Biochemist: How does an antibody grip a surface that mixes acidic side chains, arginines and greasy patches, when burying an unpaired charge is costly? That is the problem posed by this HalOD1 output domain-containing protein from Halostella.

Target: MTVKRQATNRGRGEDDPDEPASTERARIGDPESYETASAAVVAALAEARNVDPTDLPPLFDWVDPDALDSVVRAATVRFRYAELLVTASADAVVVRDPAD

Starting Fv: VH: QVQLQESGPGLVKPSETLSLTCTVSGYSISSSFLLGWIRQPPGKGLEWIGSISHSGRTSYNPSLKTRVTISVDTSKNQFSLKLSSVTAADTAVYYCARRDLPLVYPNEPLPEQQDIWGQGTMVTVSS VL: QSALTQPPSASGSPGQSVTISCTGTSSDVKYIGYVSWYQQHPGKAPKLMIYEVSKRPSGVPDRFSGSKSGNTASLTVSGLQAEDEADYYCSSRNSKGTLVFGGGTKLTVL

Modelled complex:
């Protein structure tokens, strides 16, 4: 069950009048409870795809996990995972469908 | 701009190890990327062999996994493919290809995907 | 058989449109939204024409377009030109992350 999907599109940093809205598929609200930002991202992706984490394609096919783990300590970053958009920070990991 | 060049023997005997190198030039040495090996038997389609990240993380096609090793020498910007116990079925054009792994700040657009392919090198497995 | 199925051939006359399909199995439908299309002329490396179903890299003419419906992705080539005669491959990743190519479609311009 995905909570708060379409109701909170307003206020996203990517909400431009010319960009279509995206749908939130999953959110990890306390990524620091995970051993690494990459681990939190894997958990969020598994939730978004409704699969076990071991059934996900490897994260490093889309992002360097060591770079991700390092940068997230000080910044919010975005990257693609297959067709999904991931936003990761120390405060949250959010997985969205791309805008149509 | 990045360029890729495959090199290695064009003829390999059955049961031996096929060994190829992909040399990356045009110098994006510290950028995050994947390097993939893809092959194409004559008159047939494309088959992914495996991929390696700039930091040495690998993924392999399960159909080839027991026979394939991909490695990187970062000091030379070289990536190696070794395929053991070859047969005539391994005769193909072998390509290397590169894809960047972008990580951006929230106000930046994600860059378009660019694939860079080598020219390919023909390897014949023949007695 | 391959997780991505393409017709082995397609044809059209100059100036017309042709559509090439790429159909996934049910296990691959989750990833059909991450489909790329490659063009390959004889003796040359494949060239990326479409990524993420419908996006074109810089330098690819807008007469090449991509779409999807259900478990099928499509490449449409409009305003056919002689140089469009080539083999076309779709690709995606299966549920285990293996990169998979379709069997290829030979496009003939009549």
């Amino acid at each position: 069950m995905t909570v708060k999907r379409q109701a909170t599109n307003r206020g996203r940093g990517e909400d431009d009048p010319d960009e279509p809205a995206s749908t939130e598929r999953a959110r990890i609200g306390d990524p620091e409870s995970y051993e690494t930002a990459s681990a939190a991202v894997v958990a969020a992706l598994a939730e978004a795809r409704n699969v076990d984490p071991t059934d996900l394609p490897p994260l490093f096919d889309w992002v360097d996990p060591d770079a991700l783990d390092s940068v997230v300590r000080a910044a919010t970053v975005r990257f693609r995972y297959a067709e999904l958009l991931v936003t990761a920070s120390a405060d949250a990991v959010v997985v969205r469908d791309p805008a149509d | 701009q990045v360029q890729l060049q495959e090199s290695g023997p064009g003829l390999v005997k059955p049961s031996e190890t096929l060994s190829l190198t992909c040399t990356v030039s045009g110098y994006s040495i510290s950028s995050s990327f994947l390097l993939g090996w893809i092959r194409q038997p004559p008159g047939k389609g494309l088959e992914w062999i495996g991929s390696i990240s700039h930091s040495g993380r690998t993924s392999y096609n399960p159909s080839l996994k027991t026979r394939v090793t991909i490695s990187v020498d970062t000091s030379k910007n070289q990536f190696s493919l070794k395929l053991s116990s070859v047969t005539a079925a391994d005769t193909a054009v072998y390509y290397c290809a590169r894809r960047d792994l972008p990580l951006v700040y929230p106000n930046e657009p994600l860059p378009e995907q660019q694939d860079i392919w080598g020219q390919g090198t023909m390897v014949t497995v023949s007695s | 058989q391959s997780a991505l199925t393409q017709p082995p051939s397609a044809s059209g006359s100059p100036g017309q449109s042709v559509t090439i399909s790429c159909t996934g199995t049910s296990s691959d439908v989750k990833y059909i939204g991450y489909v790329s299309w490659y063009q390959q002329h004889p003796g040359k490396a494949p060239k990326l024409m479409i990524y993420e179903v419908s996006k074109r890299p810089s330098g690819v003419p807008d007469r090449f377009s991509g779409s999807k419906s259900g478990n099928t992705a499509s490449l449409t080539v409009s305003g056919l030109q002689a140089e469009d005669e080539a083999d076309y491959y779709c690709s995606s990743r299966n549920s285990k992350g293996t990169l998979v190519f379709g069997g290829g479609t030979k496009l003939t311009v009549l």

Structural biologist: All structures and binding changes here are computed, not measured. Numbering is sequential along each chain, heavy (HC) and light (LC). Initially, HC CDR-H3 lies along the target's V77–R80 strand, while CDR-H1 and CDR-H2 meet its F60–D66 stretch.

Biochemist: Take LC Y to T at position 34 and R to K at 93.

Structural biologist: Predicted affinity is essentially unchanged. In CDR-L1, threonine keeps target A82 but loses W62 and E83. In CDR-L3, lysine preserves the salt bridge to target D61, so either cation seems to serve.

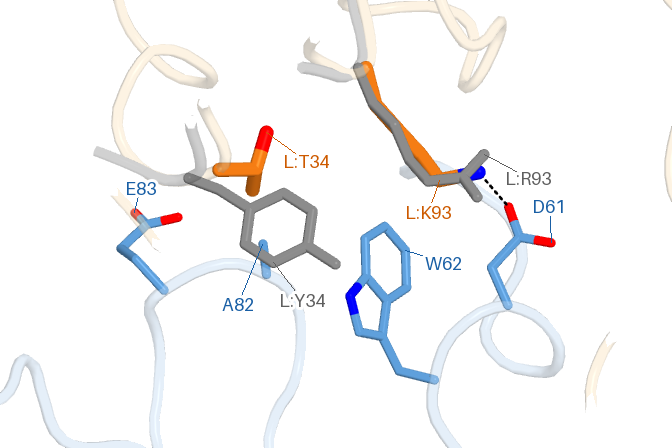
LC R93K and Y34T near target D61, W62, A82 and E83, with old side chains gray, new ones orange and target residues blue. Each close-up shows one of several predicted models, with close polar atoms joined by dashes; the text follows the consensus of the predictions, so the two can differ.

Biochemist: What about HC P to R at 102 and V to T at 104?

Structural biologist: The variant ranks lower. HC T104 retains the backbone hydrogen bond to target R78 but loses valine's packing there. HC R102 approaches target K4, a like charge, and the pose shifts. Either mutation could be responsible.

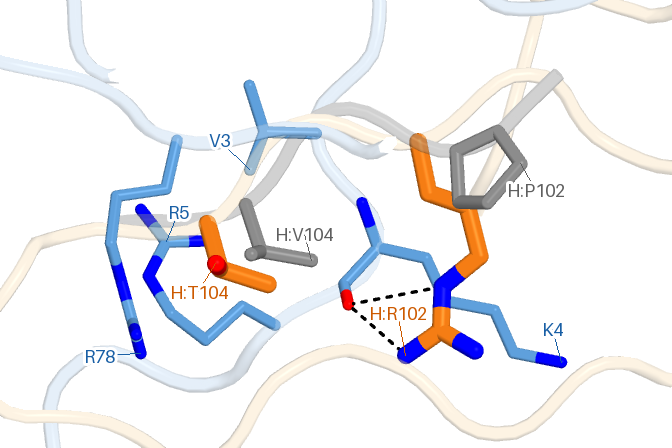
HC V104T and P102R with target K4 and R78.

Biochemist: And LC Y to W at 31 with Y to R at 34?

Structural biologist: The modelled interaction gets weaker. Tryptophan gains packing against target R49 and P57, while arginine hydrogen-bonds to the A82 backbone but leaves W62. Threonine also left W62 without an evident penalty, so the contacts offer no clear explanation.

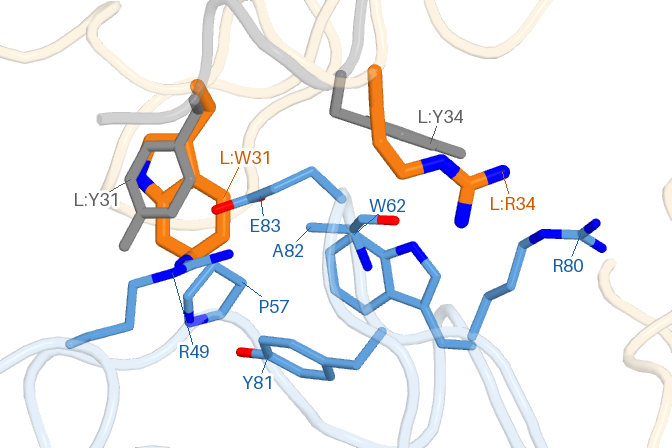
LC Y34R and Y31W with target R49, P57, W62, A82 and E83.

Biochemist: Suppose we change HC L to Q at 103 and LC G to K at 97.

Structural biologist: Predicted affinity is far lower, and no reliable pose emerges. HC L103 normally nestles among target A67, L68, V77 and F79, a nonpolar pocket that probably suits an amide poorly. LC G97 only skims the target, though a lysine there could also interfere.

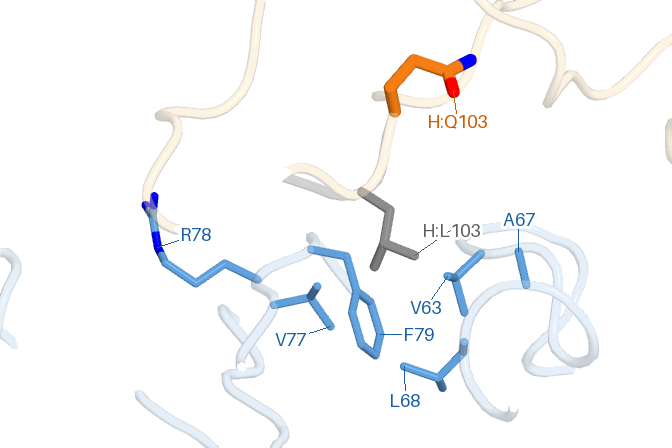
HC L103Q overlaid on the earlier pose, with target A67, L68, V77 and F79.

Biochemist: How do HC R to P at 57 and LC S to A at 95 fare?

Structural biologist: The predicted effect is neutral. Proline in CDR-H2 keeps target F60 but gives up P65 and the D66 salt bridge, suggesting that this ion pair is dispensable. LC 95 stays peripheral.

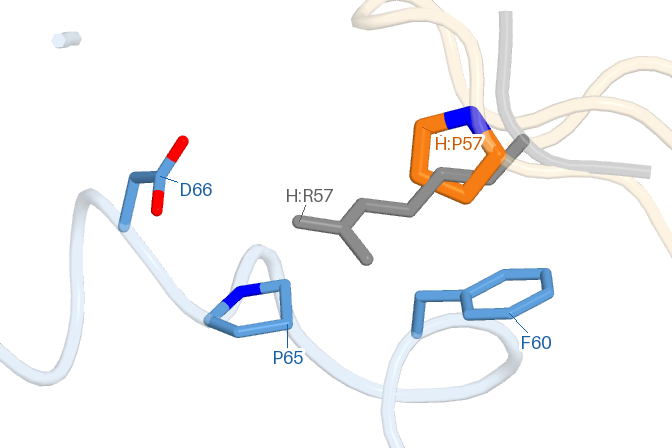
HC R57P with target F60, P65 and D66.

Biochemist: Then HC R to G at 99, with LC K to E at 96?

Structural biologist: This ranks far lower, and the complex cannot be placed with confidence. Glycine removes the side chain that hydrogen-bonds to the target's D61 backbone. LC 96 hardly makes contact, but glutamate brings negative charge toward an acidic region. Both could contribute.

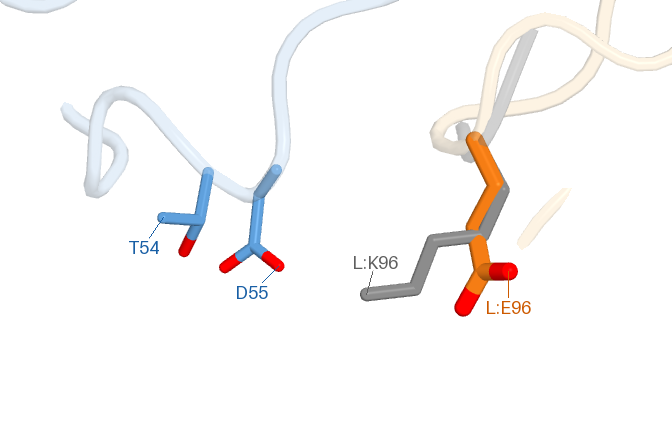
LC K96E overlaid on the earlier pose, with target T54 and D55.

Biochemist: What follows from HC L to P at 110 and LC S to N at 95?

Structural biologist: The predicted effect is strongly negative. Leucine covers target R78, F79 and R80; proline makes no lasting contact. The pose shifts, HC L103 loses target F79, and HC E108 loses its backbone hydrogen bond to R78. LC 95 remains marginal, so I suspect proline disrupts CDR-H3.

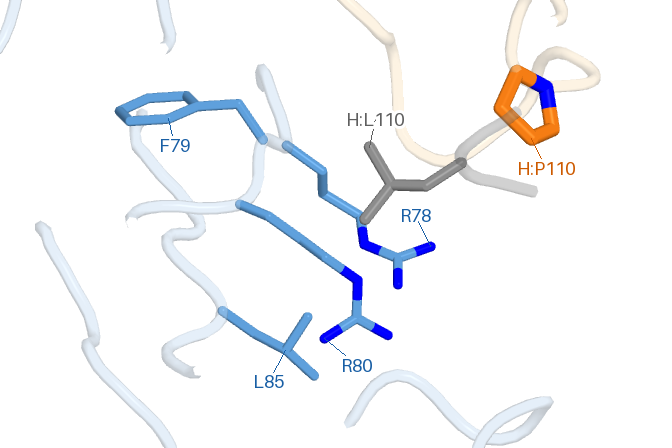
HC L110P with target R78, F79 and R80.

Biochemist: And HC L to D at 101 alongside L to G at 110?

Structural biologist: The modelled interaction gets much weaker, with no trustworthy pose. Aspartate replaces a leucine resting on target W62 and V63, close to acidic D61 and D64. Glycine strips away the side chain covering the strand. Their costs cannot be separated.

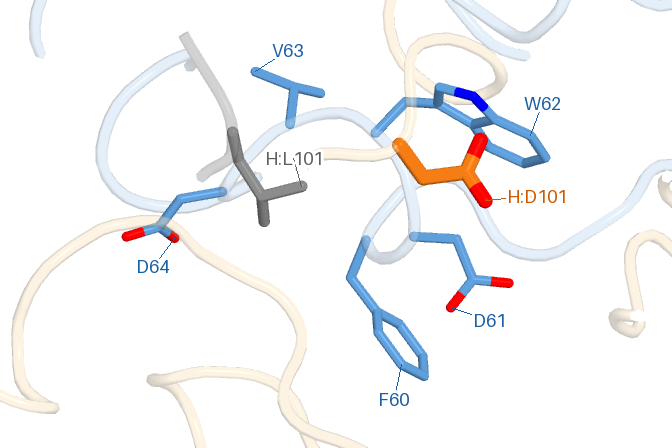
HC L101D overlaid on the earlier pose, with target D61, W62, V63 and D64.

Biochemist: Consider HC L to V at 110 and LC K to H at 30.

Structural biologist: Predicted affinity is lower. Valine reaches only target R80, and hydrogen bonds from HC S32 to D64 and HC P111 to R80 disappear. Neither residue at LC 30 holds a contact, so valine's short reach is the likelier cause.

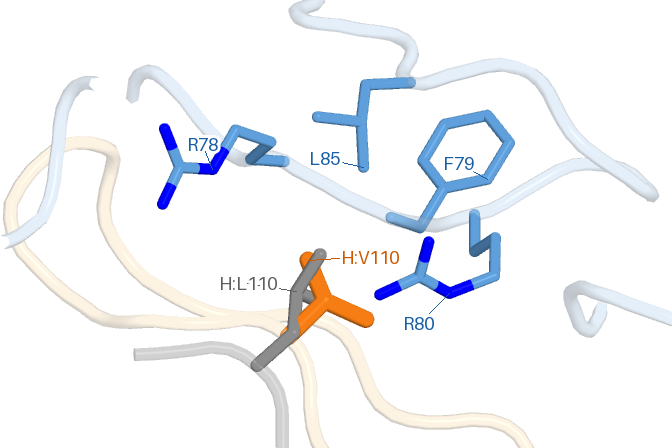
HC L110V with target R78, F79 and R80.

Biochemist: What about HC S to H at 59 and LC G to L at 33?

Structural biologist: The variant ranks higher and becomes the current lead. Serine meets only target F60, whereas histidine spans P58, F60 and D61, hydrogen-bonding to D61. A ring with polar nitrogens plausibly suits that mixed patch. LC L33 adds packing against target E83, so the credit may be shared.

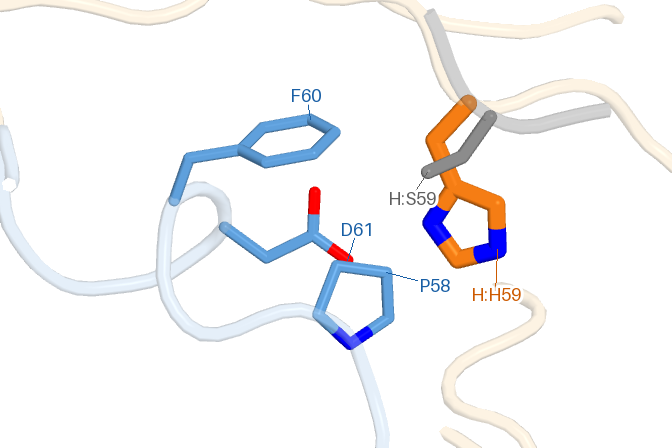
HC S59H with target P58, F60 and D61.

Biochemist: On that background, HC T to N at 58 and LC Y to Q at 31?

Structural biologist: Predicted affinity holds about level, so the current lead stays. HC 58 just brushes target F60 either way, and LC 31 has no persistent contact before or after.

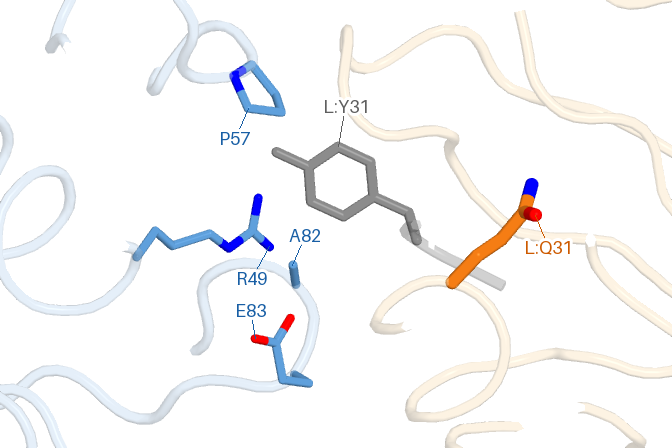
LC Y31Q with target R49, P57, A82 and E83.

Biochemist: How about HC L to F at 110 and LC Y to E at 34?

Structural biologist: The modelled interaction gets stronger, and both mutations carry forward. In the current lead, leucine touches target F79 and R80; phenylalanine also covers R78 and L85, as expected of a broader nonpolar face. LC E34 keeps target A82 and gains a hydrogen bond to W62. The pose shifts, with HC S32 releasing target D64 and HC S31 meeting it, so neither mutation earns sole credit.

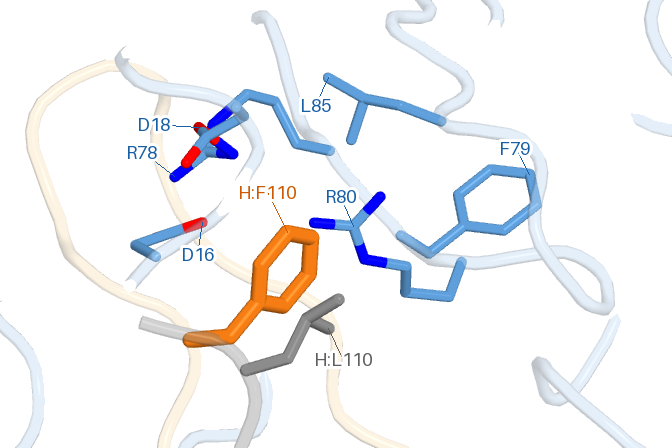
HC L110F with target R78, F79, R80 and L85.

Biochemist: And HC P to L at 102 with P to A at 106?

Structural biologist: The predicted effect is positive, making this the current lead. Unlike proline, alanine has a backbone NH, and HC A106 adds a backbone hydrogen bond to target T76 while keeping the one to R78. That may explain the gain, though the pose also shifts and HC R99 regains the target's D61 backbone. HC 102 still only grazes the target.

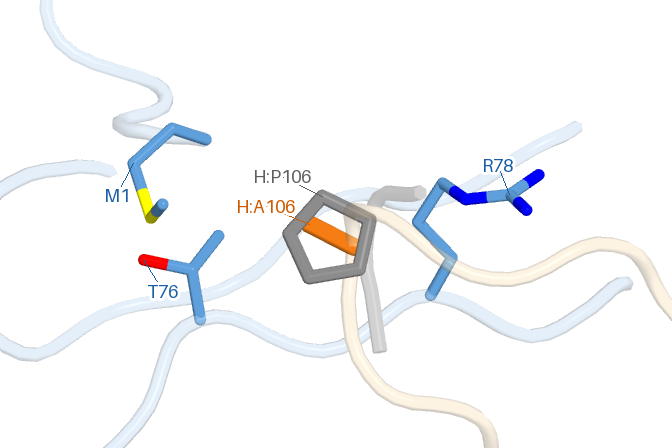
HC P106A with target T76 and R78.

Biochemist: What happens with HC S to D at 31 and L to Q at 34?

Structural biologist: It ranks about the same and is not kept. In CDR-H1, aspartate loses contact with target D64. Glutamine trades packing on F60 for hydrogen bonds to its backbone and to D61. Gains and losses may cancel.

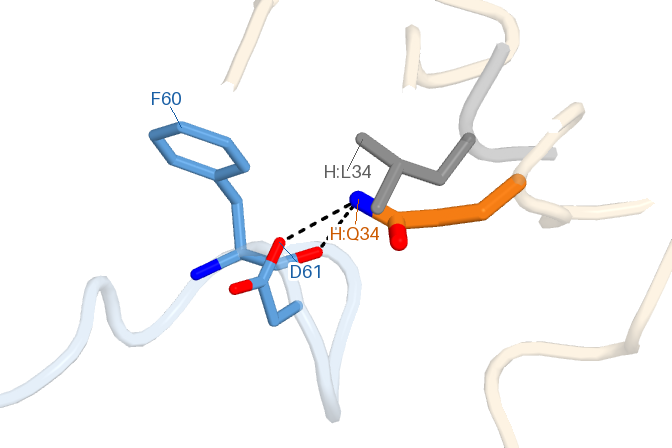
HC L34Q with target F60 and D61.

Biochemist: Take HC H to S at 59 and F to L at 110.

Structural biologist: Predicted affinity is lower with these reversions. Serine loses target P58 and the D61 hydrogen bond, leucine loses L85, and the pose shifts. This supports keeping the two rings without showing which matters more.

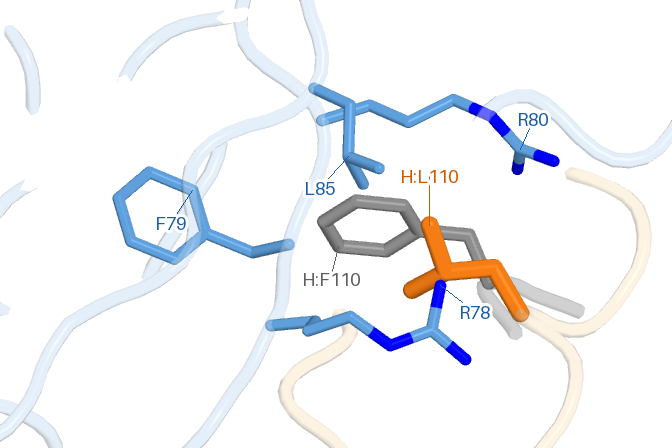
HC F110L with target R78, F79, R80 and L85, the old binder overlaid on the new pose.

Biochemist: And HC S to V at 31 with LC L to R at 33?

Structural biologist: The predicted effect is negligible, and the current lead stands. Valine loses target D64. Arginine forms a salt bridge with target E83 but also approaches R49, where repulsion may offset it.

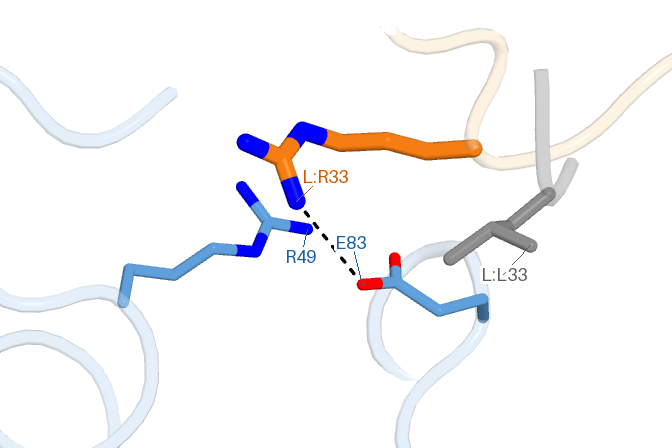
LC L33R with target R49 and E83, the old binder overlaid on the new pose.

Biochemist: Which design is best overall?

Structural biologist: The one carrying HC H59, L102, A106 and F110 with LC L33 and E34. It ranks far higher than the start, with a confidently predicted interface.

Final Fv: VH: QVQLQESGPGLVKPSETLSLTCTVSGYSISSSFLLGWIRQPPGKGLEWIGSISHSGRTHYNPSLKTRVTISVDTSKNQFSLKLSSVTAADTAVYYCARRDLLLVYANEPFPEQQDIWGQGTMVTVSS VL: QSALTQPPSASGSPGQSVTISCTGTSSDVKYILEVSWYQQHPGKAPKLMIYEVSKRPSGVPDRFSGSKSGNTASLTVSGLQAEDEADYYCSSRNSKGTLVFGGGTKLTVL

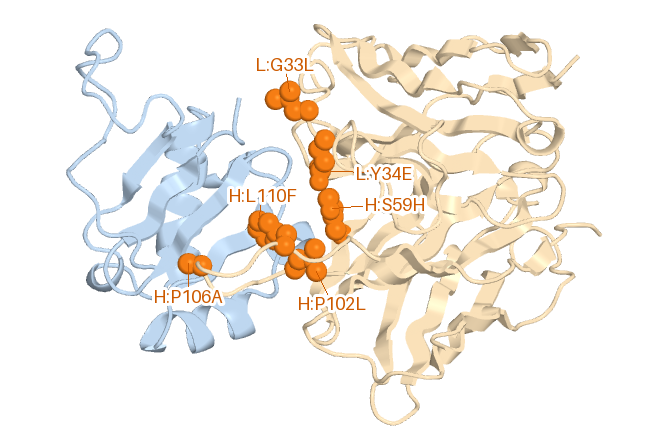
The final complex, with target pale blue, binder pale orange and side chains differing from the start as orange spheres.

Biochemist: So what does this target want?

Structural biologist: Allowing for paired mutations, the predictions favor a CDR-H3 that pairs backbones with target T76 and R78 through HC 104 and 106, with a free NH at 106. They favor leucines at HC 101 and 103 against W62, V63 and the nonpolar pocket, and a broad aromatic at HC 110 reaching L85. Around target D61, they favor HC H59, HC R99 and a cation at LC 93, with LC E34 accepting a hydrogen bond from W62. They disfavor polar replacements for those leucines, small residues or proline at HC 110, and probably charges placed near like charges.